# Design review: a nanobody against pyrimidine/purine nucleoside phosphorylase

Target, from Synergistota: MNVIKNVDIAVNANVYNDGKVTSRTFWTKEGMKKTIGILLPGRYSFSTDGEEKVEITSGFIEVKIHPSCSWVRYGEGEFYVLPASTSFELQCKEIVEYVCSYSNN

Starting nanobody: EVQLVESGGGLVKPGGSLRLSCAASGRTRIIHTMAWFRQAPGKEREFVSAISRRGRAIYADSVKGRFTISRDNAKNSLYLQMNSLRAEDTAVYYCAAGHGSRLAIYESNYRYWGQGTLVTVSS

Folding the sequences together gives this model.
Amino acid sequence: MNVIKNVDIAVNANVYNDGKVTSRTFWTKEGMKKTIGILLPGRYSFSTDGEEKVEITSGFIEVKIHPSCSWVRYGEGEFYVLPASTSFELQCKEIVEYVCSYSNN
Amino acid sequence: EVQLVESGGGLVKPGGSLRLSCAASGRTRIIHTMAWFRQAPGKEREFVSAISRRGRAIYADSVKGRFTISRDNAKNSLYLQMNSLRAEDTAVYYCAAGHGSRLAIYESNYRYWGQGTLVTVSS
């Protein structure tokens, strides 16, 4: 079991899509902001504020990043990058777990 | 806790304008996204617009081009400039806020809610 140690963790969750996508914000010892979360099976649309790096820790997810029309599949151990101010879609047929890193303060 | 208080609602003629405000207080540093929702008589509450901390905005199709969302992070305030108002814009308008940095359109995306301000568009 992978463990991220020595973090400050927000007591309240981020909740999206009626609870089907959730995450929890934490800060590493170095002060880096991250979220860790779950997507239930489904299809979801979001837009980023700042740049995000999303590492998949369990399951398989398909990602379509505007303006591309192509879905790309990512599984455990893989990552994708979402540019700032960008719309994207996600879909998955199983529960997906992830850790997201933010490059902006 | 976070408290949200809306103001600026009122009676306006079709084609007119109003500017809504929402003041956030309390633990405002945990707020990332803010949004406006509205509820017309006899209808479900619906998404109007949302804005990120960095100022990226999204809008419901029914209000694009007529409404402008903005925020002042230093004053912890959210605004909605409503132009070219129509009778169907009559509703109670609610300010909402959430922790997550992604913009989204569902009520469940927002943890904190104001009590609403009434906008009536009538001849």
């Amino acid at each position: 079991m992978n463990v991220i140690k020595n973090v400050d963790i927000a007591v309240n969750a981020n909740v999206y899509n009626d609870g089907k996508v959730t995450s929890r914000t934490f800060w590493t010892k170095e002060g880096m902001k991250k979220t860790i979360g779950i997507l239930l099976p489904g299809r979801y649309s979001f837009s980023t504020d700042g740049e995000e790096k999303v590492e998949i820790t369990s399951g398989f997810i398909e990602v379509k990043i505007h303006p591309s029309c192509s879905w790309v599949r990512y599984g455990e151990g893989e990552f994708y990058v979402l540019p700032a101010s960008t719309s994207f879609e996600l879909q998955c047929k199983e529960i997906v777990e992830y850790v997201c890193s933010y490059s902006n303060n | 806790e976070v408290q949200l208080v809306e103001s600026g609602g009122g009676l306006v003629k079709p084609g007119g304008s109003l500017r809504l405000s929402c003041a956030a207080s309390g633990r405002t540093r945990i707020i990332h996204t803010m949004a406006w929702f509205r509820q017309a008589p006899g209808k479900e509450r619906e998404f109007v617009s949302a804005i990120s901390r960095r100022g990226r905005a999204i809008y419901a199709d029914s209000v694009k081009g007529r409404f402008t969302i903005s925020r002042d992070n230093a004053k912890n305030s959210l605004y909605l400039q409503m132009n070219s108002l129509r009778a169907e814009d009559t509703a109670v308008y609610y300010c909402a806020a959430g922790h997550g940095s992604r913009l989204a359109i569902y009520e469940s995306n927002y943890r904190y809610w104001g009590q609403g301000t009434l906008v009536t568009v009538s001849s």

The site combined target strands bearing Y16, F46, S47, E52 and F88 with polar loops bearing N12, N17, D18 and D49. In the starting complex, the binder's CDR3 lay against the aromatic residues, while CDR1 and CDR2 met target D49. Numbering is sequential along each chain and follows no antibody scheme.

All structures and outcomes here were computed, and none was checked by experiment. Each step edited the working design, the best binder so far, and was compared with it.

## 1. H99D and R102Y

H99D and R102Y, applied together, yielded a far looser predicted binder and were dropped. Binder H99 had hydrogen-bonded to the backbone of target A13, while R102 lay against target Y16, F46 and F88 and formed a salt bridge with E52. The variant could not be placed reliably, and neither edit could be blamed alone.

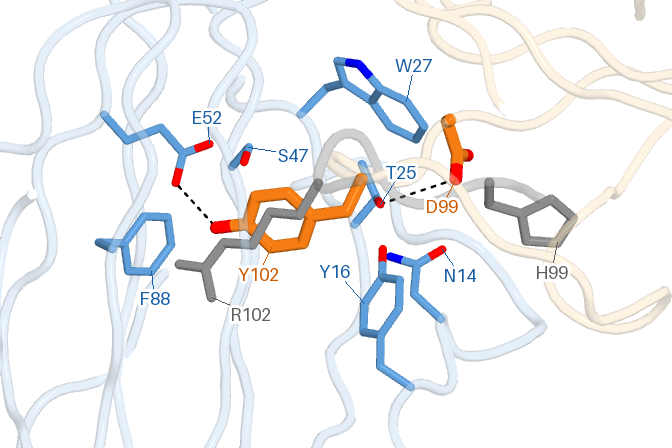
R102Y and H99D near target N14, Y16, E52 and F88, with old side chains gray, new ones orange and target residues blue. Dashes in these pictures mark polar contacts in a single prediction; the text goes by what most predictions agree on, which may be fewer bonds.

## 2. G100L

Introducing G100L severely impaired predicted binding, so it was discarded. Binder G100 had only grazed target N14 and Y16, yet leucine left no dependable binding mode. The loop may have needed glycine's small size or backbone freedom.

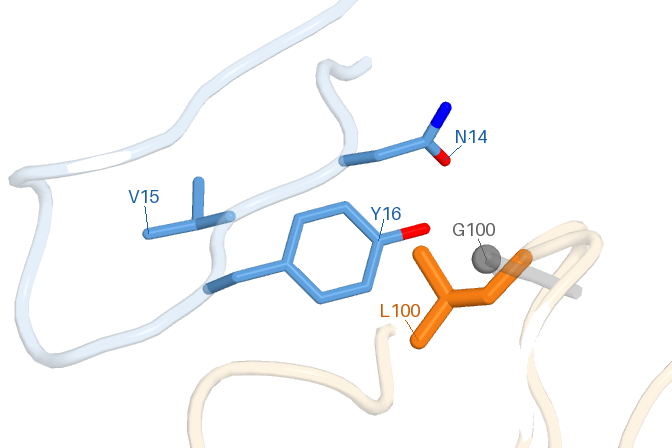
G100L beside target N14, V15 and Y16.

## 3. Y110F and R111K

The variant with Y110F and R111K was a worse predicted binder than the working design and was set aside. Binder Y110 had made no consistent target contact, and R111 only brushed target N12. These contacts did not explain why the variant's placement became uncertain.

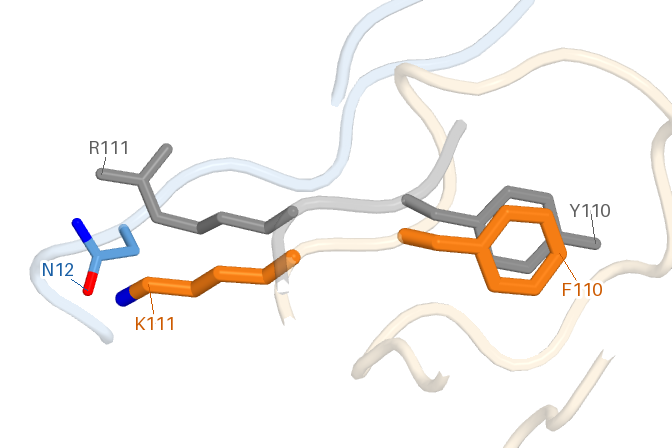
R111K and Y110F with target N12.

## 4. H32K and Y106L

H32K with Y106L was about neutral for predicted binding and was not kept. Binder H32 had hydrogen-bonded to target D49; in a shifted pose, K32 bonded to target N14 and the backbones of N12 and A13. Binder position 106 moved from target N17 to S45. Binder S52 lost its hold on target D49 while R56 gained a salt bridge to it, so gains and losses may have balanced.

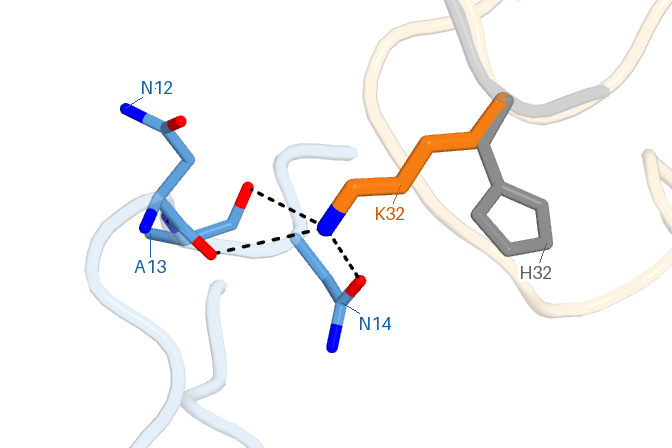
H32K near target N12, A13 and N14, with the old binder laid onto the new pose.

## 5. S52T, R56V, R102G and Y106N

Set against the working design, the variant with S52T, R56V, R102G and Y106N was a much weaker predicted binder and was dropped. The replaced residues had touched target D49, S85, the aromatic patch and N17, respectively. No credible complex emerged, perhaps because so much of the interface changed at once.

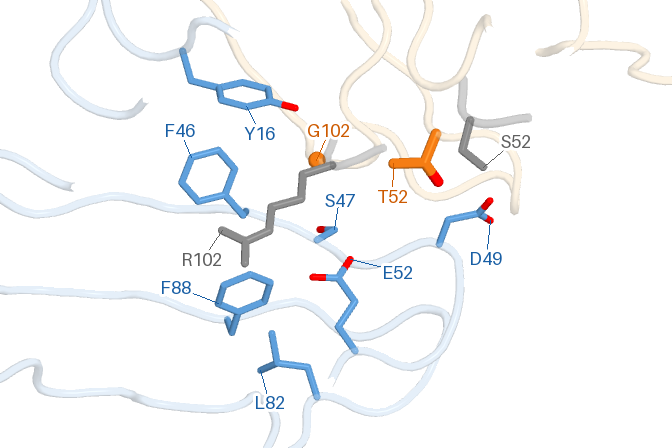
R102G and S52T near target Y16, F46, D49 and F88.

## 6. R111K

On this prediction, R111K alone would make binding weaker, so it was rejected. It unsettled the binder's placement without Y110F and could therefore account for step 3. Since lysine retains the charge, arginine's shape or hydrogen bonding may have mattered, though its faint contact with target N12 explained little.

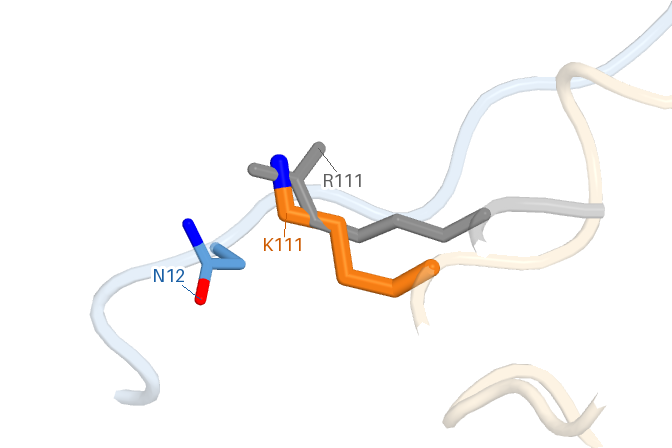
R111K beside target N12.

## 7. S52K, R54K, Y106D and Y112Q

Applying S52K, R54K, Y106D and Y112Q yielded a far looser predicted binder, and none was kept. Binder S52 and R54 had held target D49, Y106 had rested on target N17, and Y112 had no lasting contact. A lysine at 52 may have crowded the aspartate despite its favorable charge, but the variant had no reliable pose to show this.

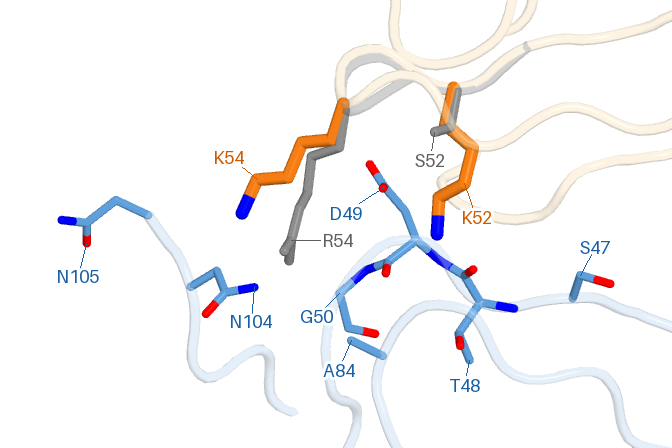
R54K and S52K near target T48, D49 and G50, with the variant laid onto the earlier pose.

## 8. G100K

When introduced, G100K greatly impaired predicted binding and was discarded. Glycine's light touch on target N14 and Y16 again gave way to an uncertain complex. A charged and a hydrophobic replacement had fared alike, suggesting a limit set by space or backbone shape.

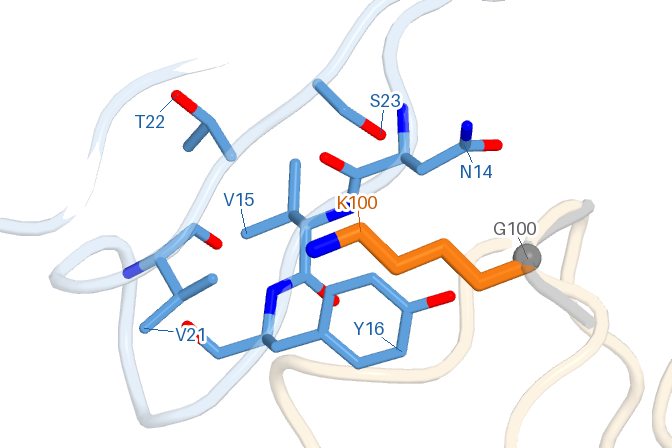
G100K near target N14, Y16 and S23, with the variant laid onto the earlier pose.

## 9. S52G

The S52G variant was a better predicted binder and became the working design. Glycine gave up serine's hydrogen bond to target D49, and binder R56 lost its bond to the backbone of target S85. In exchange, the backbones of binder R53 and R56 bonded to D49. Removing the side chain probably let CDR2 close around the aspartate.

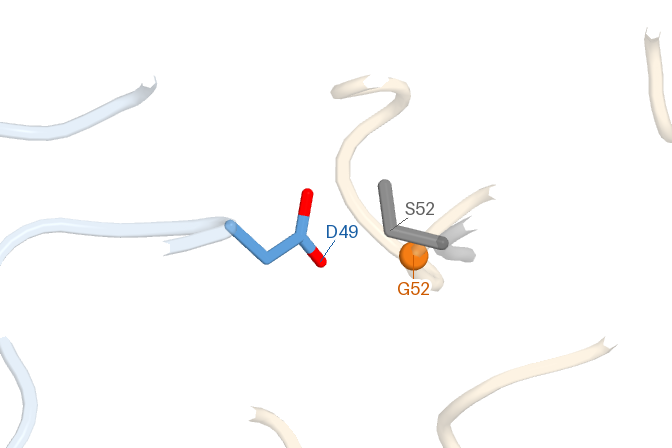
S52G beside target D49.

## 10. R56Y and S108R

R56Y with S108R was a large downgrade to predicted binding and was not kept. Binder R56 had contacted target D49 and S85, while S108 hydrogen-bonded to both the backbone and side chain of target D18. Arginine may have been too long to replace that serine, but the pose was uncertain and the edits were not separated.

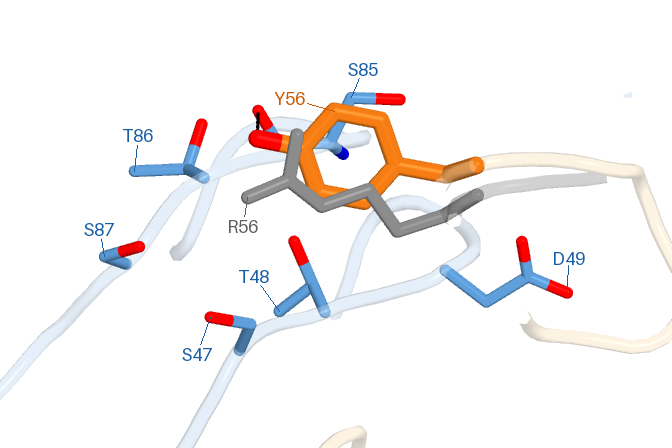
R56Y near target D49, S85 and S87.

## 11. R102F and L103D

Against the working design, the variant with R102F and L103D was a far weaker predicted binder and was dropped. Phenylalanine could not keep binder R102's salt bridge to target E52. Binder L103 had paired backbones with target S47 and leaned on it, a setting that may disfavor a charge. With no trustworthy pose, the cause stayed open.

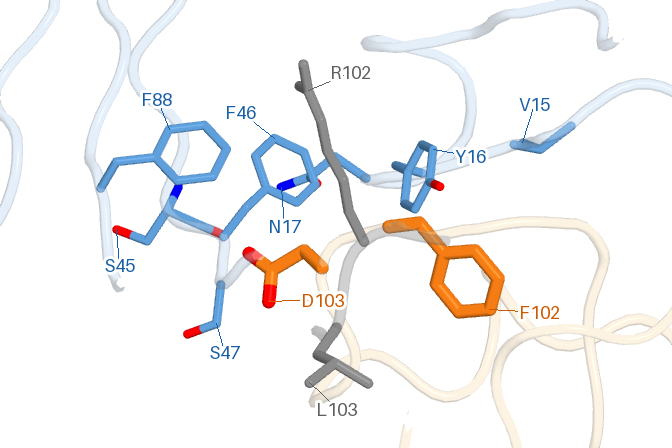
R102F and L103D near target Y16, F46 and S47, with the variant laid onto the earlier pose.

## 12. R29M, G52A, G100L and R111I

R29M, G52A, G100L and R111I were predicted to make binding much weaker and were rejected. Binder R29 had no regular contact, G52 skimmed target D49, G100's backbone now bonded to target N14, and R111 lay against target N12. The variant found no convincing placement, which G100L alone could explain, given step 2.

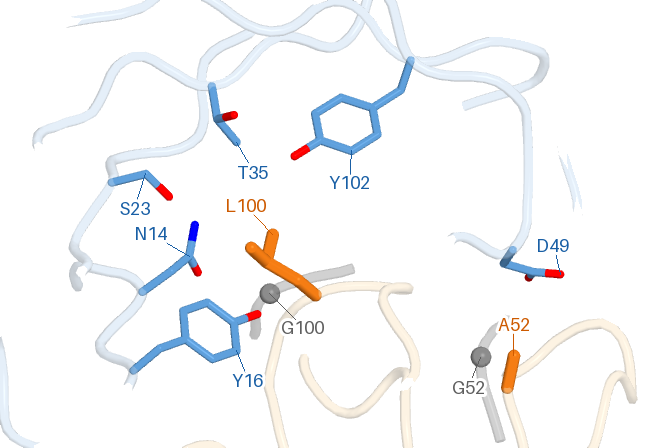
G100L and G52A near target N14, Y16 and D49.

## 13. R56Y and R102L

R56Y and R102L together yielded a tighter predicted binder and were carried forward. Binder Y56 preserved the contacts with target D49 and S85. L102 nestled against target Y16, F46, T48 and F88, a largely hydrophobic surface suited to leucine. The salt bridge to target E52 disappeared, but binder S101 hydrogen-bonded to that glutamate instead. Neither edit was isolated, though the result cast suspicion on S108R in step 10.

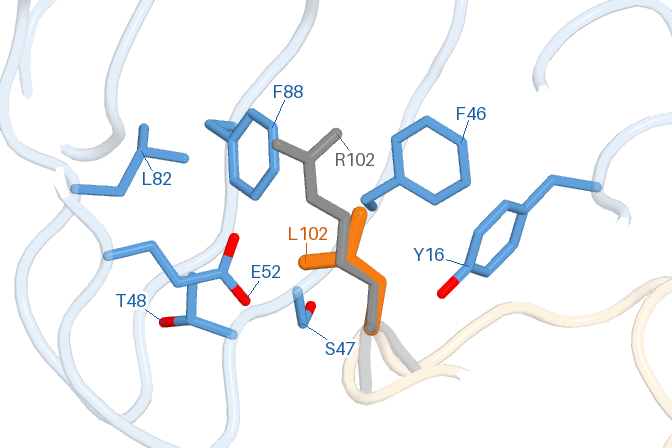
R102L among target Y16, F46, T48, E52 and F88.

## 14. H99N, S101N, A104T and N109S

Introducing H99N, S101N, A104T and N109S improved predicted binding, and all were kept. Where binder H99 had rested on target N12, N99 hydrogen-bonded to target N14 and the A13 backbone. Binder N101 exchanged a bond to target E52 for one to K33 and also touched target Y102. T104 and S109 retained their predecessors' contacts, while binder R54 lost a bond to the backbone of target N104. The new amide contacts were a plausible but unisolated source of the gain.

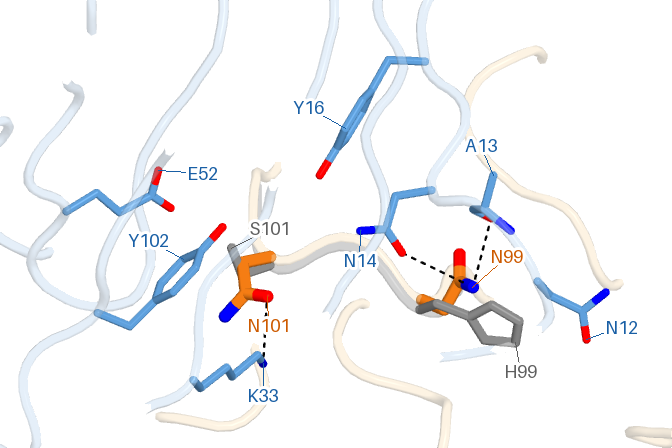
S101N and H99N near target A13, N14, K33 and Y102.

## 15. H32Q

The H32Q variant was about as good a predicted binder as the working design, which stayed unchanged. Glutamine lost histidine's hydrogen bond to target D49 and only grazed target K33. That bond seemed dispensable, perhaps because CDR2 already held the aspartate.

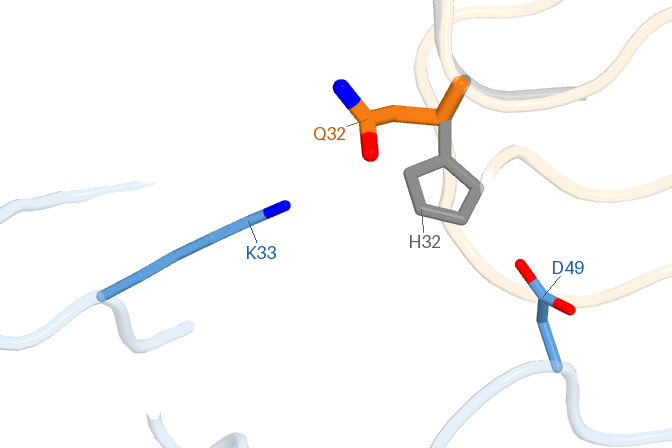
H32Q with target K33 and D49.

## 16. L103I

L103I was roughly neutral for predicted binding and was not adopted. Both residues paired backbones with target S47 and lay against target S47 and D49. A similarly sized hydrophobic side chain apparently served equally well.

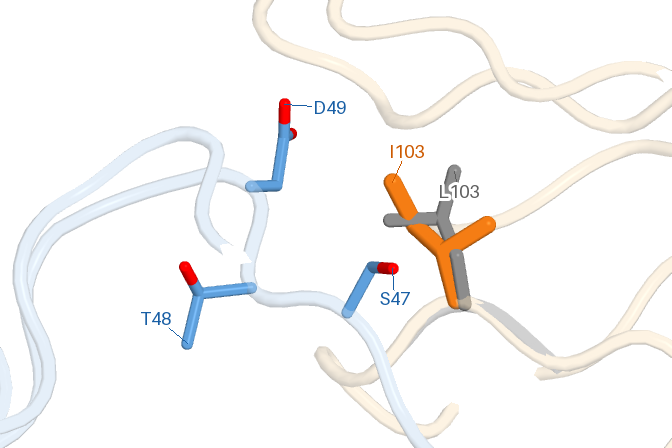
L103I beside target S47, T48 and D49.

## 17. N99D

Set against the working design, the N99D variant was a far weaker predicted binder and was dropped. Asparagine's hydrogen bonds to target A13 and N14 dwindled to glancing contacts. Aspartate has nearly the same shape but is charged and lacks a side-chain donor, which a backbone carbonyl would need. The same chemistry may have contributed in step 1.

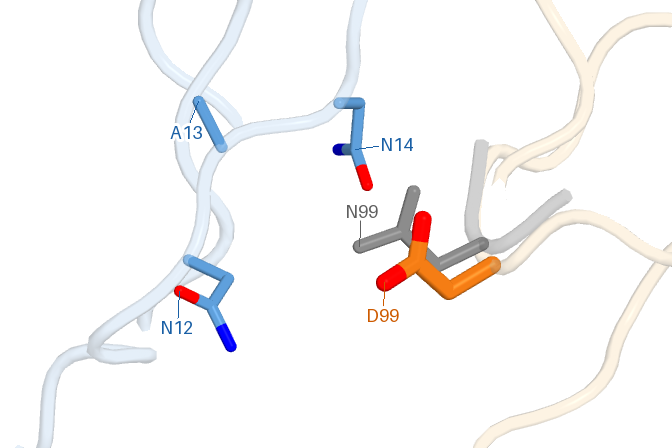
N99D beside target N12, A13 and N14.

## 18. Y106D

On this prediction, Y106D would make binding stronger, and it joined the working design. Tyrosine had by then only skimmed target N17 and S45. Aspartate sat against N17 and hydrogen-bonded to its backbone, suggesting that a short acceptor fitted this loop. The combined edits of step 7, on an earlier design, had given no sign of this benefit.

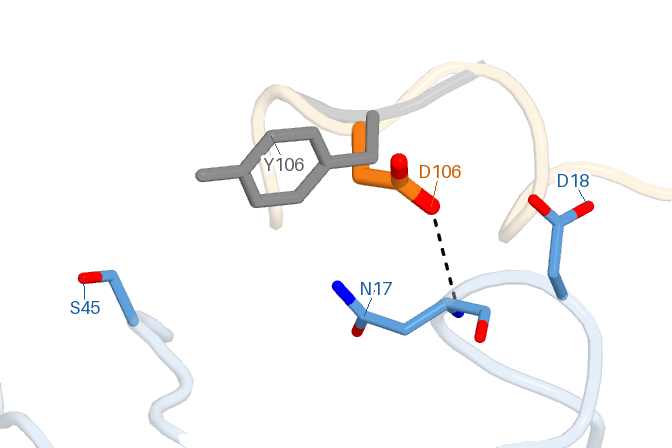
Y106D near target N17, D18 and S45.

## 19. R53H

Applying R53H yielded a predicted binder about equivalent to the working design, so arginine stayed. Both residues bonded to target D49 through their backbone, which probably made the side chain less important.

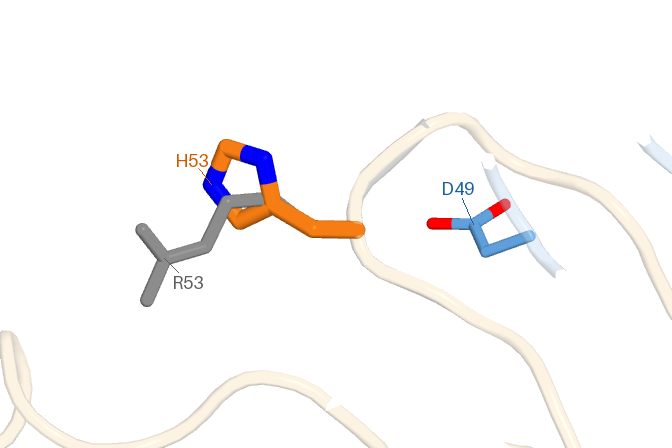
R53H beside target D49.

## The final design

The best design, reached in step 18, carried S52G, R56Y, H99N, S101N, R102L, A104T, Y106D and N109S. It was predicted to bind far better than the start, with a confidently modelled interface.

Final sequence: EVQLVESGGGLVKPGGSLRLSCAASGRTRIIHTMAWFRQAPGKEREFVSAIGRRGYAIYADSVKGRFTISRDNAKNSLYLQMNSLRAEDTAVYYCAAGNGNLLTIDESSYRYWGQGTLVTVSS

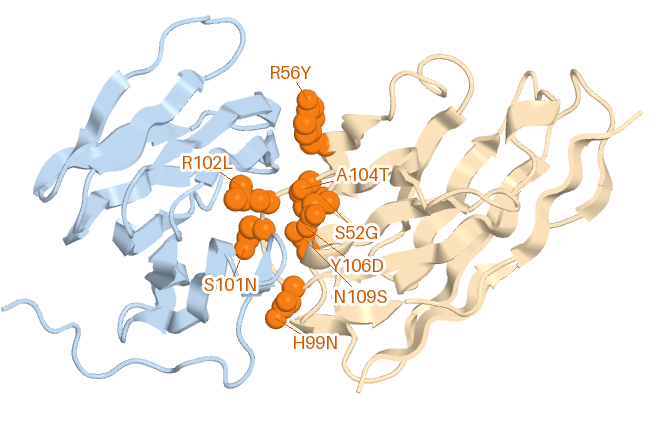
The whole final complex, with the target pale blue, the binder pale orange and side chains that differ from the start as orange spheres.

## What this target wants

The predictions favored a CDR2 that cups target D49 with the backbones of binder positions 53, 54 and 56, with glycine at 52 apparently making room. In CDR3, they favored L102 on the patch formed by target Y16, F46, T48 and F88, and leucine or isoleucine at 103 pairing with target S47.

Around that core, the preferred side chains were short and polar: binder N99 toward target A13 and N14, N101 toward target K33, and D106, S108 and S109 along target Y16 to D18. Of the retained edits, only S52G and Y106D earned their predicted gains alone.

Binder positions 32 and 53 tolerated the replacements tried. The predictions argued against replacing binder G100 with a long side chain, putting aspartate at 99 or exchanging R111 for lysine and, less certainly, against aspartate at 103 or arginine at 108.